# Nanobody design against a Pseudonocardia PASTA domain-containing protein

A phenylalanine sits on a short loop between a helix and a strand of the target, a PASTA domain-containing protein from Pseudonocardia. Its aromatic ring stands out at a site otherwise rich in glutamines and charged residues. All structures and binding effects described here are computational predictions, with no experimental measurements behind them.

Target sequence (possibly one domain of the protein): MPRRRIALALLAVAGIAGCASSGPTWTMPDVVGQNLQAAQDAVQQPTGFEVRVTTRDLSGADRTQVEDVEWRVCTQTPEPGAEITRESMVDLGVVRQAEDC

Starting nanobody (VHH, 117 residues): EVQLVESGGGLVQPGGSLRLSCAASGGTFSTSVMGWFRQAPGKEREFVAAIKVSRSLPAYADSVKGRFTISADNSKNTAYLQMNSLKPEDTAVYYCAKKDDNSEFDWGQGTLVTVSS

Co-folded model of the target and the binder:
């Protein structure tokens, strides 16, 4: 009796294409150490405001960033140099200017 | 609910000018980003211009810099796109778009701009 091993030619696979973008791409800037206003502008203005930016208060107090210039970026995702698209979500971890990261 | 009403599209000769308007209702205008995108037949929708209203901070696609100017009038909840030195390549349906900080854009229904002899 022939042993049938069906080599599933798993089509290399449509799941990988889930990151495909048909639009423009940009390079993530290095914004750690900047105030939040400058950091958001550095991401959003070159991208036509298509790239979304979220912020997170690293103190854990969930304080609202009312005046962006009073906040400083401690962490960023993605890293500087990474490719971003209009489907990307940029996350900035922030503290107040006088606080330590 | 955000509603966006575009106006000002039409037929214009090359080298001519048009001014598009987008009246917004719903949501907050003064803290929003207002923008214009366009889609030519057989092409994907592309960015044209946007403005962060609170700081009057504009952004432009390279293909329109120096020819197009975006502005916003907070008292009328309206964004404008002044299009000068129009070229046949600018022929497209122009969509107004509005977003708040972390949201996706809301879209208007579009206005047709045709640049042709």
């Amino acid at each position: 009796m022939p042993r049938r091993r069906i080599a599933l030619a798993l089509l290399a696979v449509a799941g990988i294409a889930g990151c495909a973008s048909s639009g423009p791409t940009w390079t993530m800037p290095d914004v750690v150490g900047q105030n939040l206003q400058a950091a958001q502008d550095a991401v959003q203005q070159p991208t036509g405001f298509e790239v979304r930016v979220t912020t997170r208060d690293l103190s854990g107090a969930d304080r609202t960033q009312v005046e962006d210039v009073e906040w400083r970026v401690c962490t960023q995702t993605p890293e500087p140099g990474a490719e971003i698209t209009r489907e990307s979500m940029v996350d900035l971890g922030v503290v107040r200017q006088a606080e330590d990261c | 609910e955000v509603q966006l009403v575009e106006s000002g599209g039409g037929l214009v000769q090359p080298g001519g000018s048009l001014r598009l308007s987008c009246a917004a209702s719903g949501g907050t205008f003064s803290t929003s980003v207002m923008g214009w995108f366009r889609q030519a037949p057989g092409k994907e929708r592309e960015f044209v211009a946007a403005i962060k209203v609170s700081r009057s901070l504009p952004a432009y696609a390279d293909s329109v810099k120096g020819r197009f100017t975006i502005s916003a009038d907070n008292s009328k909840n309206t964004a404008y796109l002044q299009m000068n030195s129009l070229k046949p390549e600018d022929t497209a349906v122009y969509y107004c778009a509005k977003k708040d900080d972390n949201s996706e854009f809301d879209w208007g229904q579009g206005t047709l701009v045709t640049v042709s002899s």

Residues are numbered sequentially along each chain, without an antibody numbering scheme. The phenylalanine is target F49, and the starting nanobody surrounds it with V33, A50, K52, A59 and F105. The nanobody's CDR2 also lies along the target helix carrying Q37, D41, Q44 and Q45, while CDR3 reaches the target strand from R52 to T54.

A script chooses the substitutions. Each variant is built from and compared with the template, meaning the best design so far, which is initially the starting nanobody.

## 1. N102V

Binder N102, in CDR3, rests against T54 on the target strand. Valine replaces its polar amide with a branched hydrocarbon.

The predicted effect is neutral, and the template stays. V102 keeps the contact with T54, and neighbouring binder D101 gains a hydrogen bond between its backbone and that of target V53. The amide appears dispensable, and the added bond brings no evident net gain here.

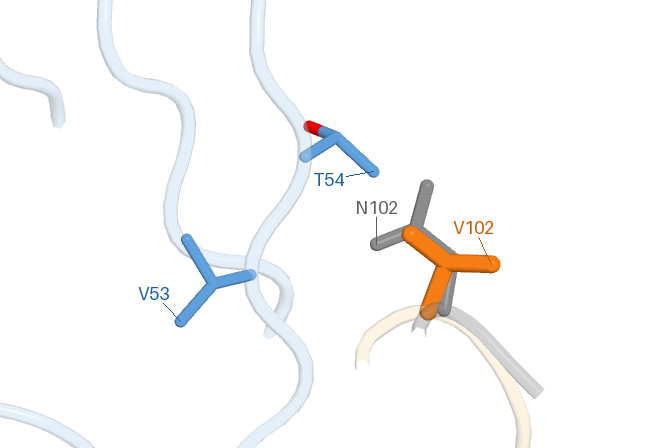
N102V beside target V53 and T54, with the old side chain in gray, the new one in orange and target residues in blue. Here and below, any dashes link polar atoms that lie close in one sampled model; some don't hold up in repeat predictions, and the text doesn't count them.

## 2. L57F + K99P

Binder L57, in CDR2, lies against D41 and Q45 on the target helix. K99, in CDR3, donates a hydrogen bond to the backbone of target F49.

Together the substitutions have a strongly negative predicted effect and are dropped. The nanobody can no longer be placed reliably on the target. Proline removes the lysine's amino group and constrains the backbone, while phenylalanine may be too bulky against the helix. Either could be responsible.

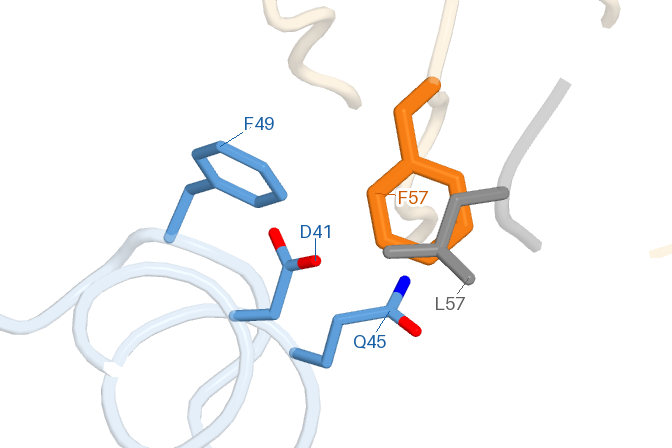
L57F shown with target D41, Q45 and F49.

## 3. S103T

Binder S103, in CDR3, only grazes target R52. Threonine keeps the hydroxyl and adds a methyl group.

The predicted effect is positive, and S103T enters the template. T103 still just grazes R52, but binder D101 gains the backbone hydrogen bond to target V53. The branched side chain may help hold CDR3 in a shape that pairs with the strand. The same bond appears with N102V to no advantage, so it is unlikely to be the whole explanation.

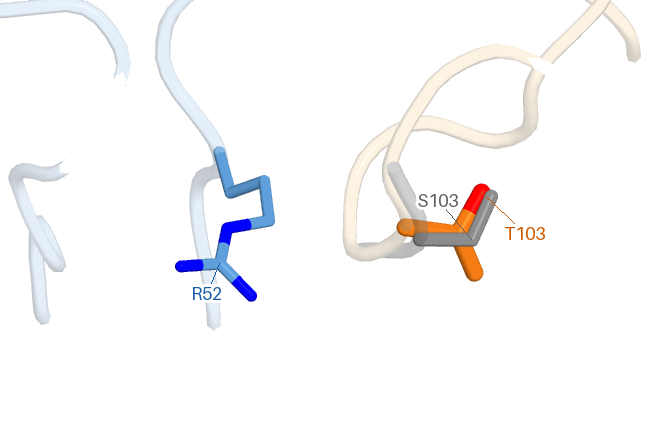
S103T shown with target R52.

## 4. R55K

Binder R55, in CDR2, leans on target Q37 and forms a salt bridge with target D41. Lysine keeps the positive charge.

This substitution has a large negative predicted effect, so arginine stays. No dependable binding arrangement emerges. Charge alone seems insufficient: arginine's longer reach and flat guanidinium group probably let it engage D41 and lie against Q37 at once.

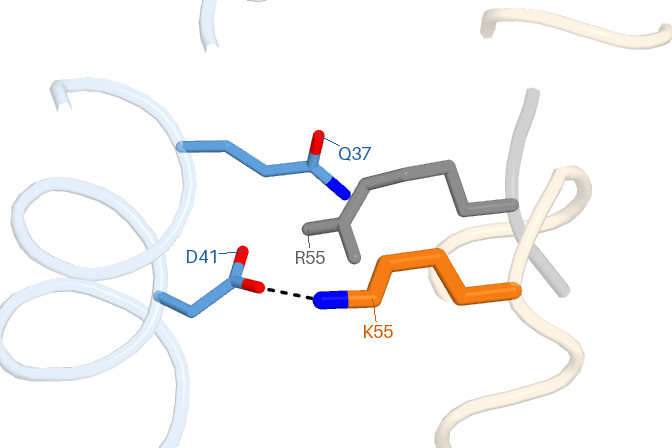
R55K shown with target Q37 and D41.

## 5. L57G

Glycine removes the side chain through which binder L57 contacts target D41 and Q45.

The predicted effect is strongly negative, and the template keeps L57. The backbone of G57 now hydrogen-bonds to Q45, while binder P58 loses its own backbone bond to that residue. Binder K52 gains a hydrogen bond to target Q44, and binder R55 a salt bridge with target D68. These new polar contacts apparently cannot make up for the missing leucine surface, and glycine may also loosen CDR2.

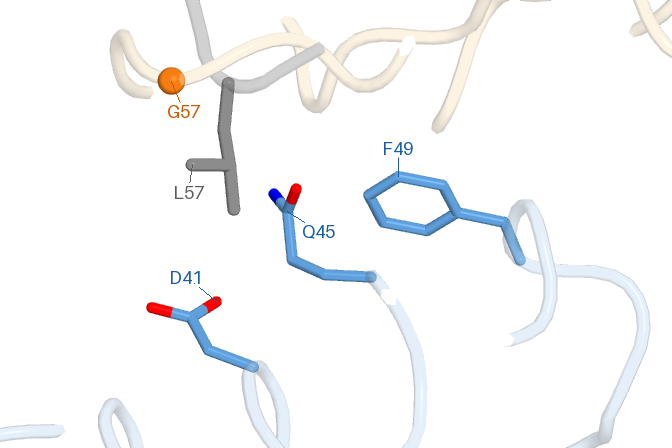
L57G shown with target D41, Q45 and F49.

## 6. T103Y

Binder T103 makes only marginal contact with target R52. Tyrosine puts a hydroxyl at the end of a large aromatic ring.

Here the predicted effect is negative, and T103 is retained. Y103 finds no consistent contact with the target, and the backbone bond from binder D101 to target V53 disappears. Although aromatic rings often stack with arginine, this one seems only to disturb the way CDR3 meets the strand.

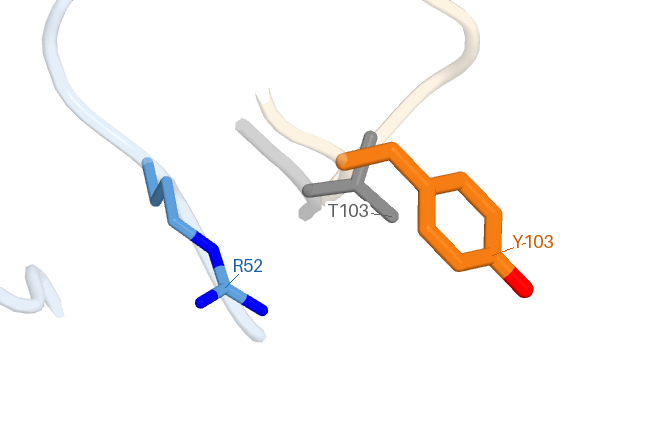
T103Y shown with target R52.

## 7. D101Y + T103P

Both substitutions fall in CDR3, where the backbone of D101 pairs with target V53 and T103 brushes target R52.

The pair is strongly negative in its predicted effect and is not carried forward. The modelled complex has no trustworthy arrangement. Proline could bend the loop away from the strand, or tyrosine could crowd the space that the small aspartate occupies. This variant cannot separate the two.

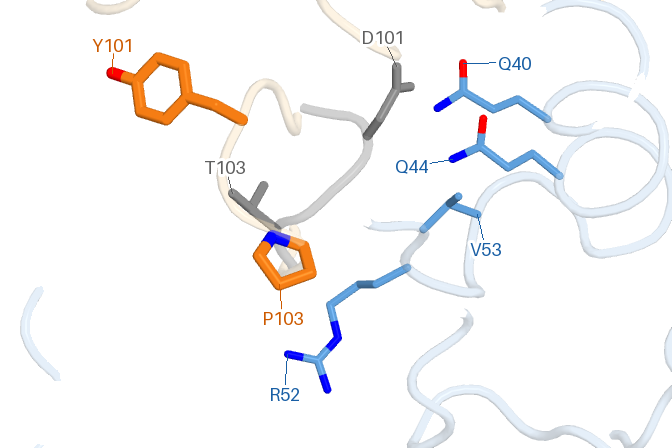
D101Y + T103P laid onto the template's pose, with target Q40, Q44, R52 and V53.

## 8. A59V

Binder A59, in CDR2, touches both Q45 and F49 of the target. Valine adds two methyl groups.

A large negative predicted effect follows, and alanine stays. The nanobody's position on the target becomes uncertain. Alanine probably fills the available room already, so a branched side chain would push CDR2 away from the helix and the ring.

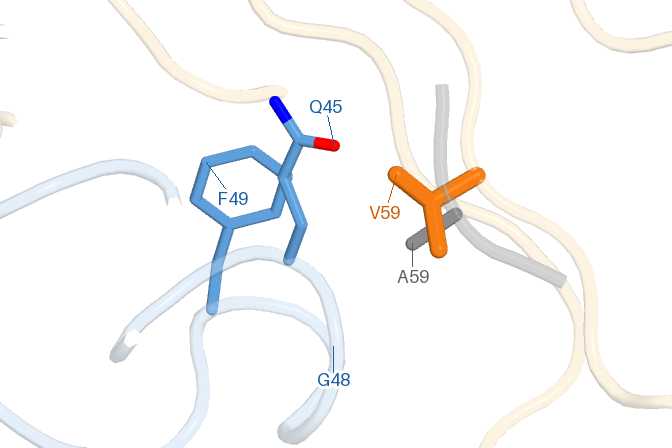
A59V shown with target Q45, G48 and F49.

## 9. T103V

Binder T103 sits at the fringe of target R52. Valine has nearly the same shape, with a methyl in place of the hydroxyl.

The predicted effect is negative, leaving the template unchanged. V103 has no lasting target contact, and the losses spread along CDR3: binder D101 loses its backbone bond to target V53, binder E104 leaves target R52, and binder F105 leaves target E50. Taken with serine and tyrosine, this suggests that the loop is best supported by a compact side chain combining a branch with a hydroxyl.

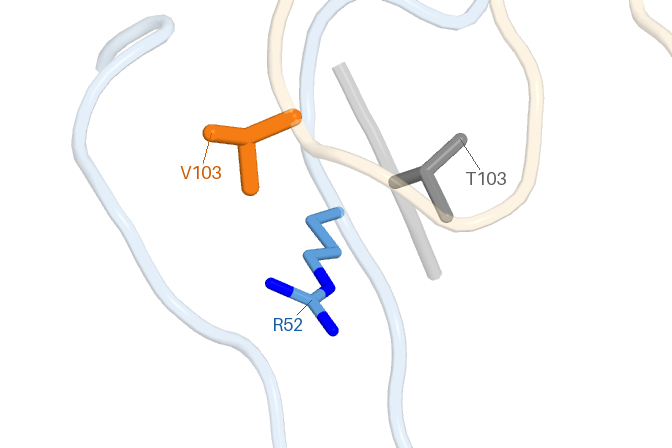
T103V shown with target R52.

## 10. V33P

Binder V33, in CDR1, sits against the ring of target F49. Proline is similar in size but closes onto its own backbone.

For this variant the predicted effect is strongly negative, and it is discarded. No reliable placement is found. Proline lacks a backbone NH and restricts the chain's angles, so it may distort this wall of the pocket around F49.

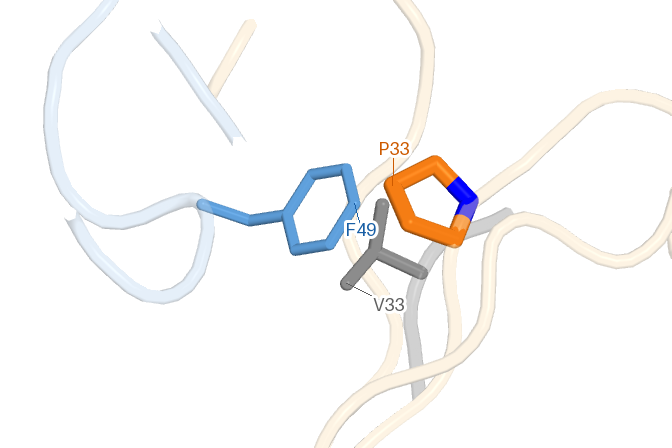
V33P shown with target F49.

## 11. N102D + E104L

In the template's CDR3, N102 lightly touches target R52, V53 and T54, and E104 rests against R52. The substitutions add a negative charge at 102 and remove one at 104.

Their combined predicted effect is positive, and both join the template. D102 keeps the light contacts and also brushes target M89, while L104 stays against R52. Leucine may suit the hydrocarbon part of the arginine, and aspartate may benefit from its nearby charge, though no salt bridge appears. The contacts change too little to explain the gain, and neither substitution can be credited alone.

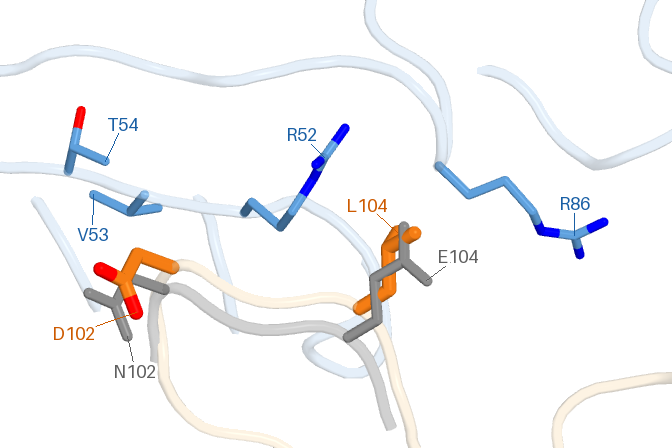
N102D + E104L shown with target R52, V53, T54 and R86.

## 12. V33I

Binder V33 lines the pocket that holds target F49. Isoleucine keeps valine's branching and extends it by one carbon.

V33I has a positive predicted effect and is carried forward. I33 contacts the same ring and gains no new partner. It probably fills the space beside F49 more completely, without the backbone constraints that proline imposes.

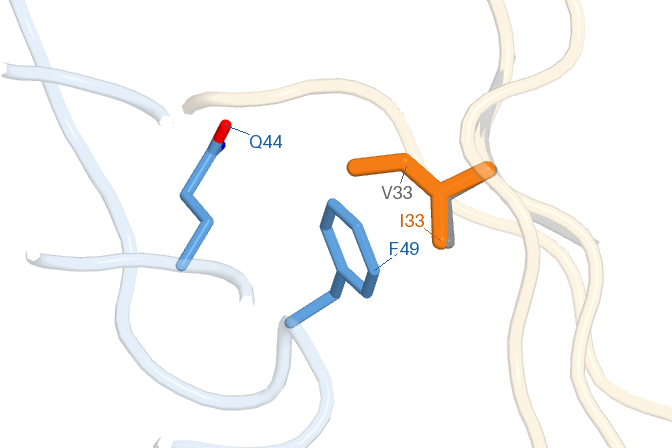
V33I shown with target Q44 and F49.

## 13. K52Y

In the current template, binder K52 in CDR2 lies against target F49 and hydrogen-bonds to target Q44. Tyrosine replaces its flexible, charged chain with a rigid ring.

The predicted effect is negative and large, so K52 remains. The variant has no convincing placement on the target. Lysine can run its hydrocarbon chain past F49 while its tip reaches Q44, and tyrosine is probably too broad and stiff to do both.

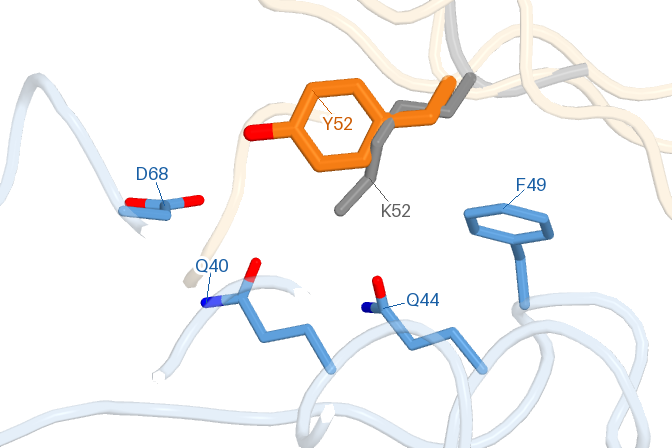
K52Y shown with target Q40, Q44, F49 and D68.

## 14. K99M + D102Y

Binder K99 hydrogen-bonds to the backbone of target F49, and binder D102 skims target R52, V53, T54 and M89.

The two have a strongly negative predicted effect, and neither is kept. The binding arrangement is left unresolved. Methionine resembles lysine in shape but cannot donate its hydrogen bond, and tyrosine adds bulk near the strand. Both variants that replace K99 fare badly, which points toward the lysine, but each carries a second substitution that could be the cause.

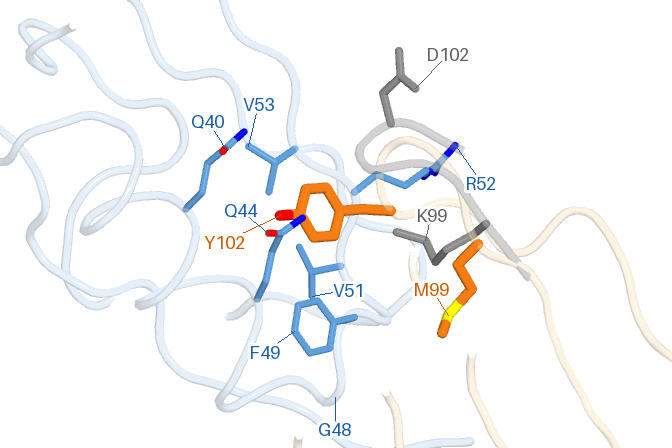
K99M + D102Y laid onto the template's pose, with target Q40, Q44, G48, F49, V51, R52 and V53.

## 15. A50Y

Binder A50, at the base of CDR2, touches target F49 with its methyl group. Tyrosine puts an aromatic ring there.

The predicted effect is sharply negative, and the template keeps alanine. The nanobody cannot be positioned with any certainty. Tyrosine probably occupies the space F49 needs, much as extra bulk seems to obstruct binder position 59.

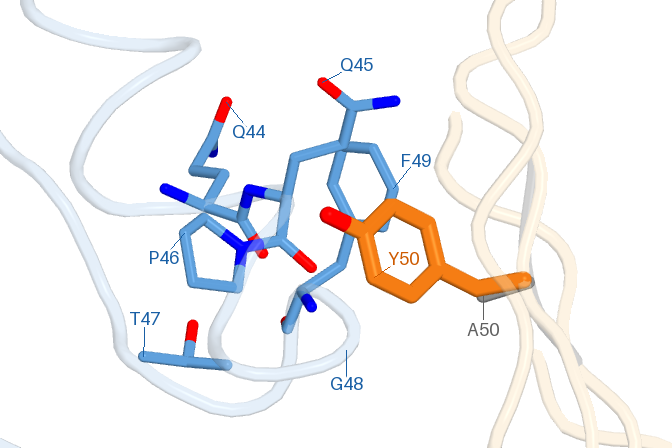
A50Y laid onto the template's pose, with target Q44, Q45, P46, T47, G48 and F49.

## 16. F105Q

Binder F105, in CDR3, lies against target E50. Glutamine exchanges its ring for a flexible polar side chain.

This change is strongly negative in its predicted effect, and F105 stays. The nanobody shifts on the target, and Q105 holds no stable contact. Binder K52 and D101 lose their hydrogen bonds to target Q44, and D101 also loses its backbone pairing with target V53. The ring seems to brace CDR3 against the target loop, supporting contacts well beyond its own.

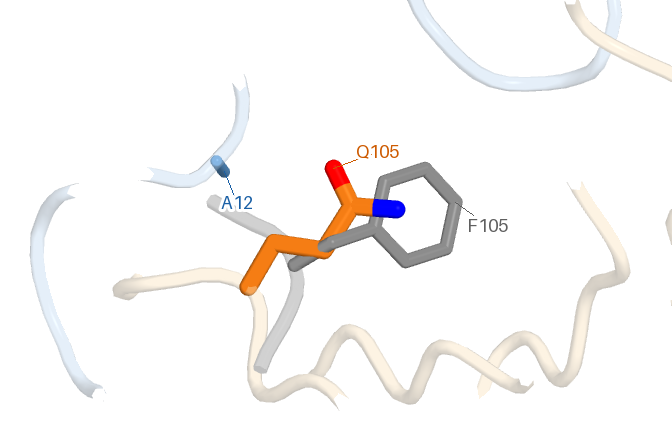
F105Q with the template laid onto the variant's pose, showing target A12.

## The resulting design

The best design overall carries V33I + N102D + S103T + E104L. The predicted effect relative to the starting nanobody is strongly positive, and the interface is modelled with confidence.

Final sequence: EVQLVESGGGLVQPGGSLRLSCAASGGTFSTSIMGWFRQAPGKEREFVAAIKVSRSLPAYADSVKGRFTISADNSKNTAYLQMNSLKPEDTAVYYCAKKDDDTLFDWGQGTLVTVSS

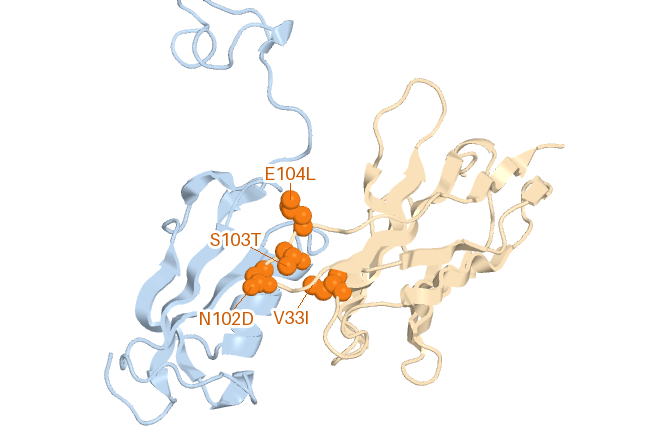
The whole final complex, with the target in pale blue, the binder in pale orange and the side chains that differ from the start as orange spheres.

## What this target wants from a binder

The predictions favor a close-fitting pocket around target F49. On the binder, that means isoleucine at 33, small alanines at 50 and 59, and a lysine at 52 that also reaches target Q44. Binder K99 bonds to the F49 backbone and is worth keeping, although it is never tested alone. Framework residues F37 and F47, also untested, cover target E50 and G48.

Along the target helix, the predictions favor binder R55 for Q37 and D41, and the hydrophobic side chain of L57 against D41, Q45 and F49, with the P58 backbone bonding to Q45. Toward the strand, they favor a CDR3 in which D101 bonds to target Q44 and V53, threonine occupies 103, and the F105 ring rests on target E50. Binder D102 and L104 are favored as a pair beside target R52.

The changes predicted to be harmful are larger side chains at binder positions 50 and 59, tyrosine at 52, proline at 33, lysine at 55, glycine at 57, tyrosine or valine at 103, and glutamine at 105. The predicted gains come from modest adjustments beside F49 and along CDR3 that leave the main contacts in place.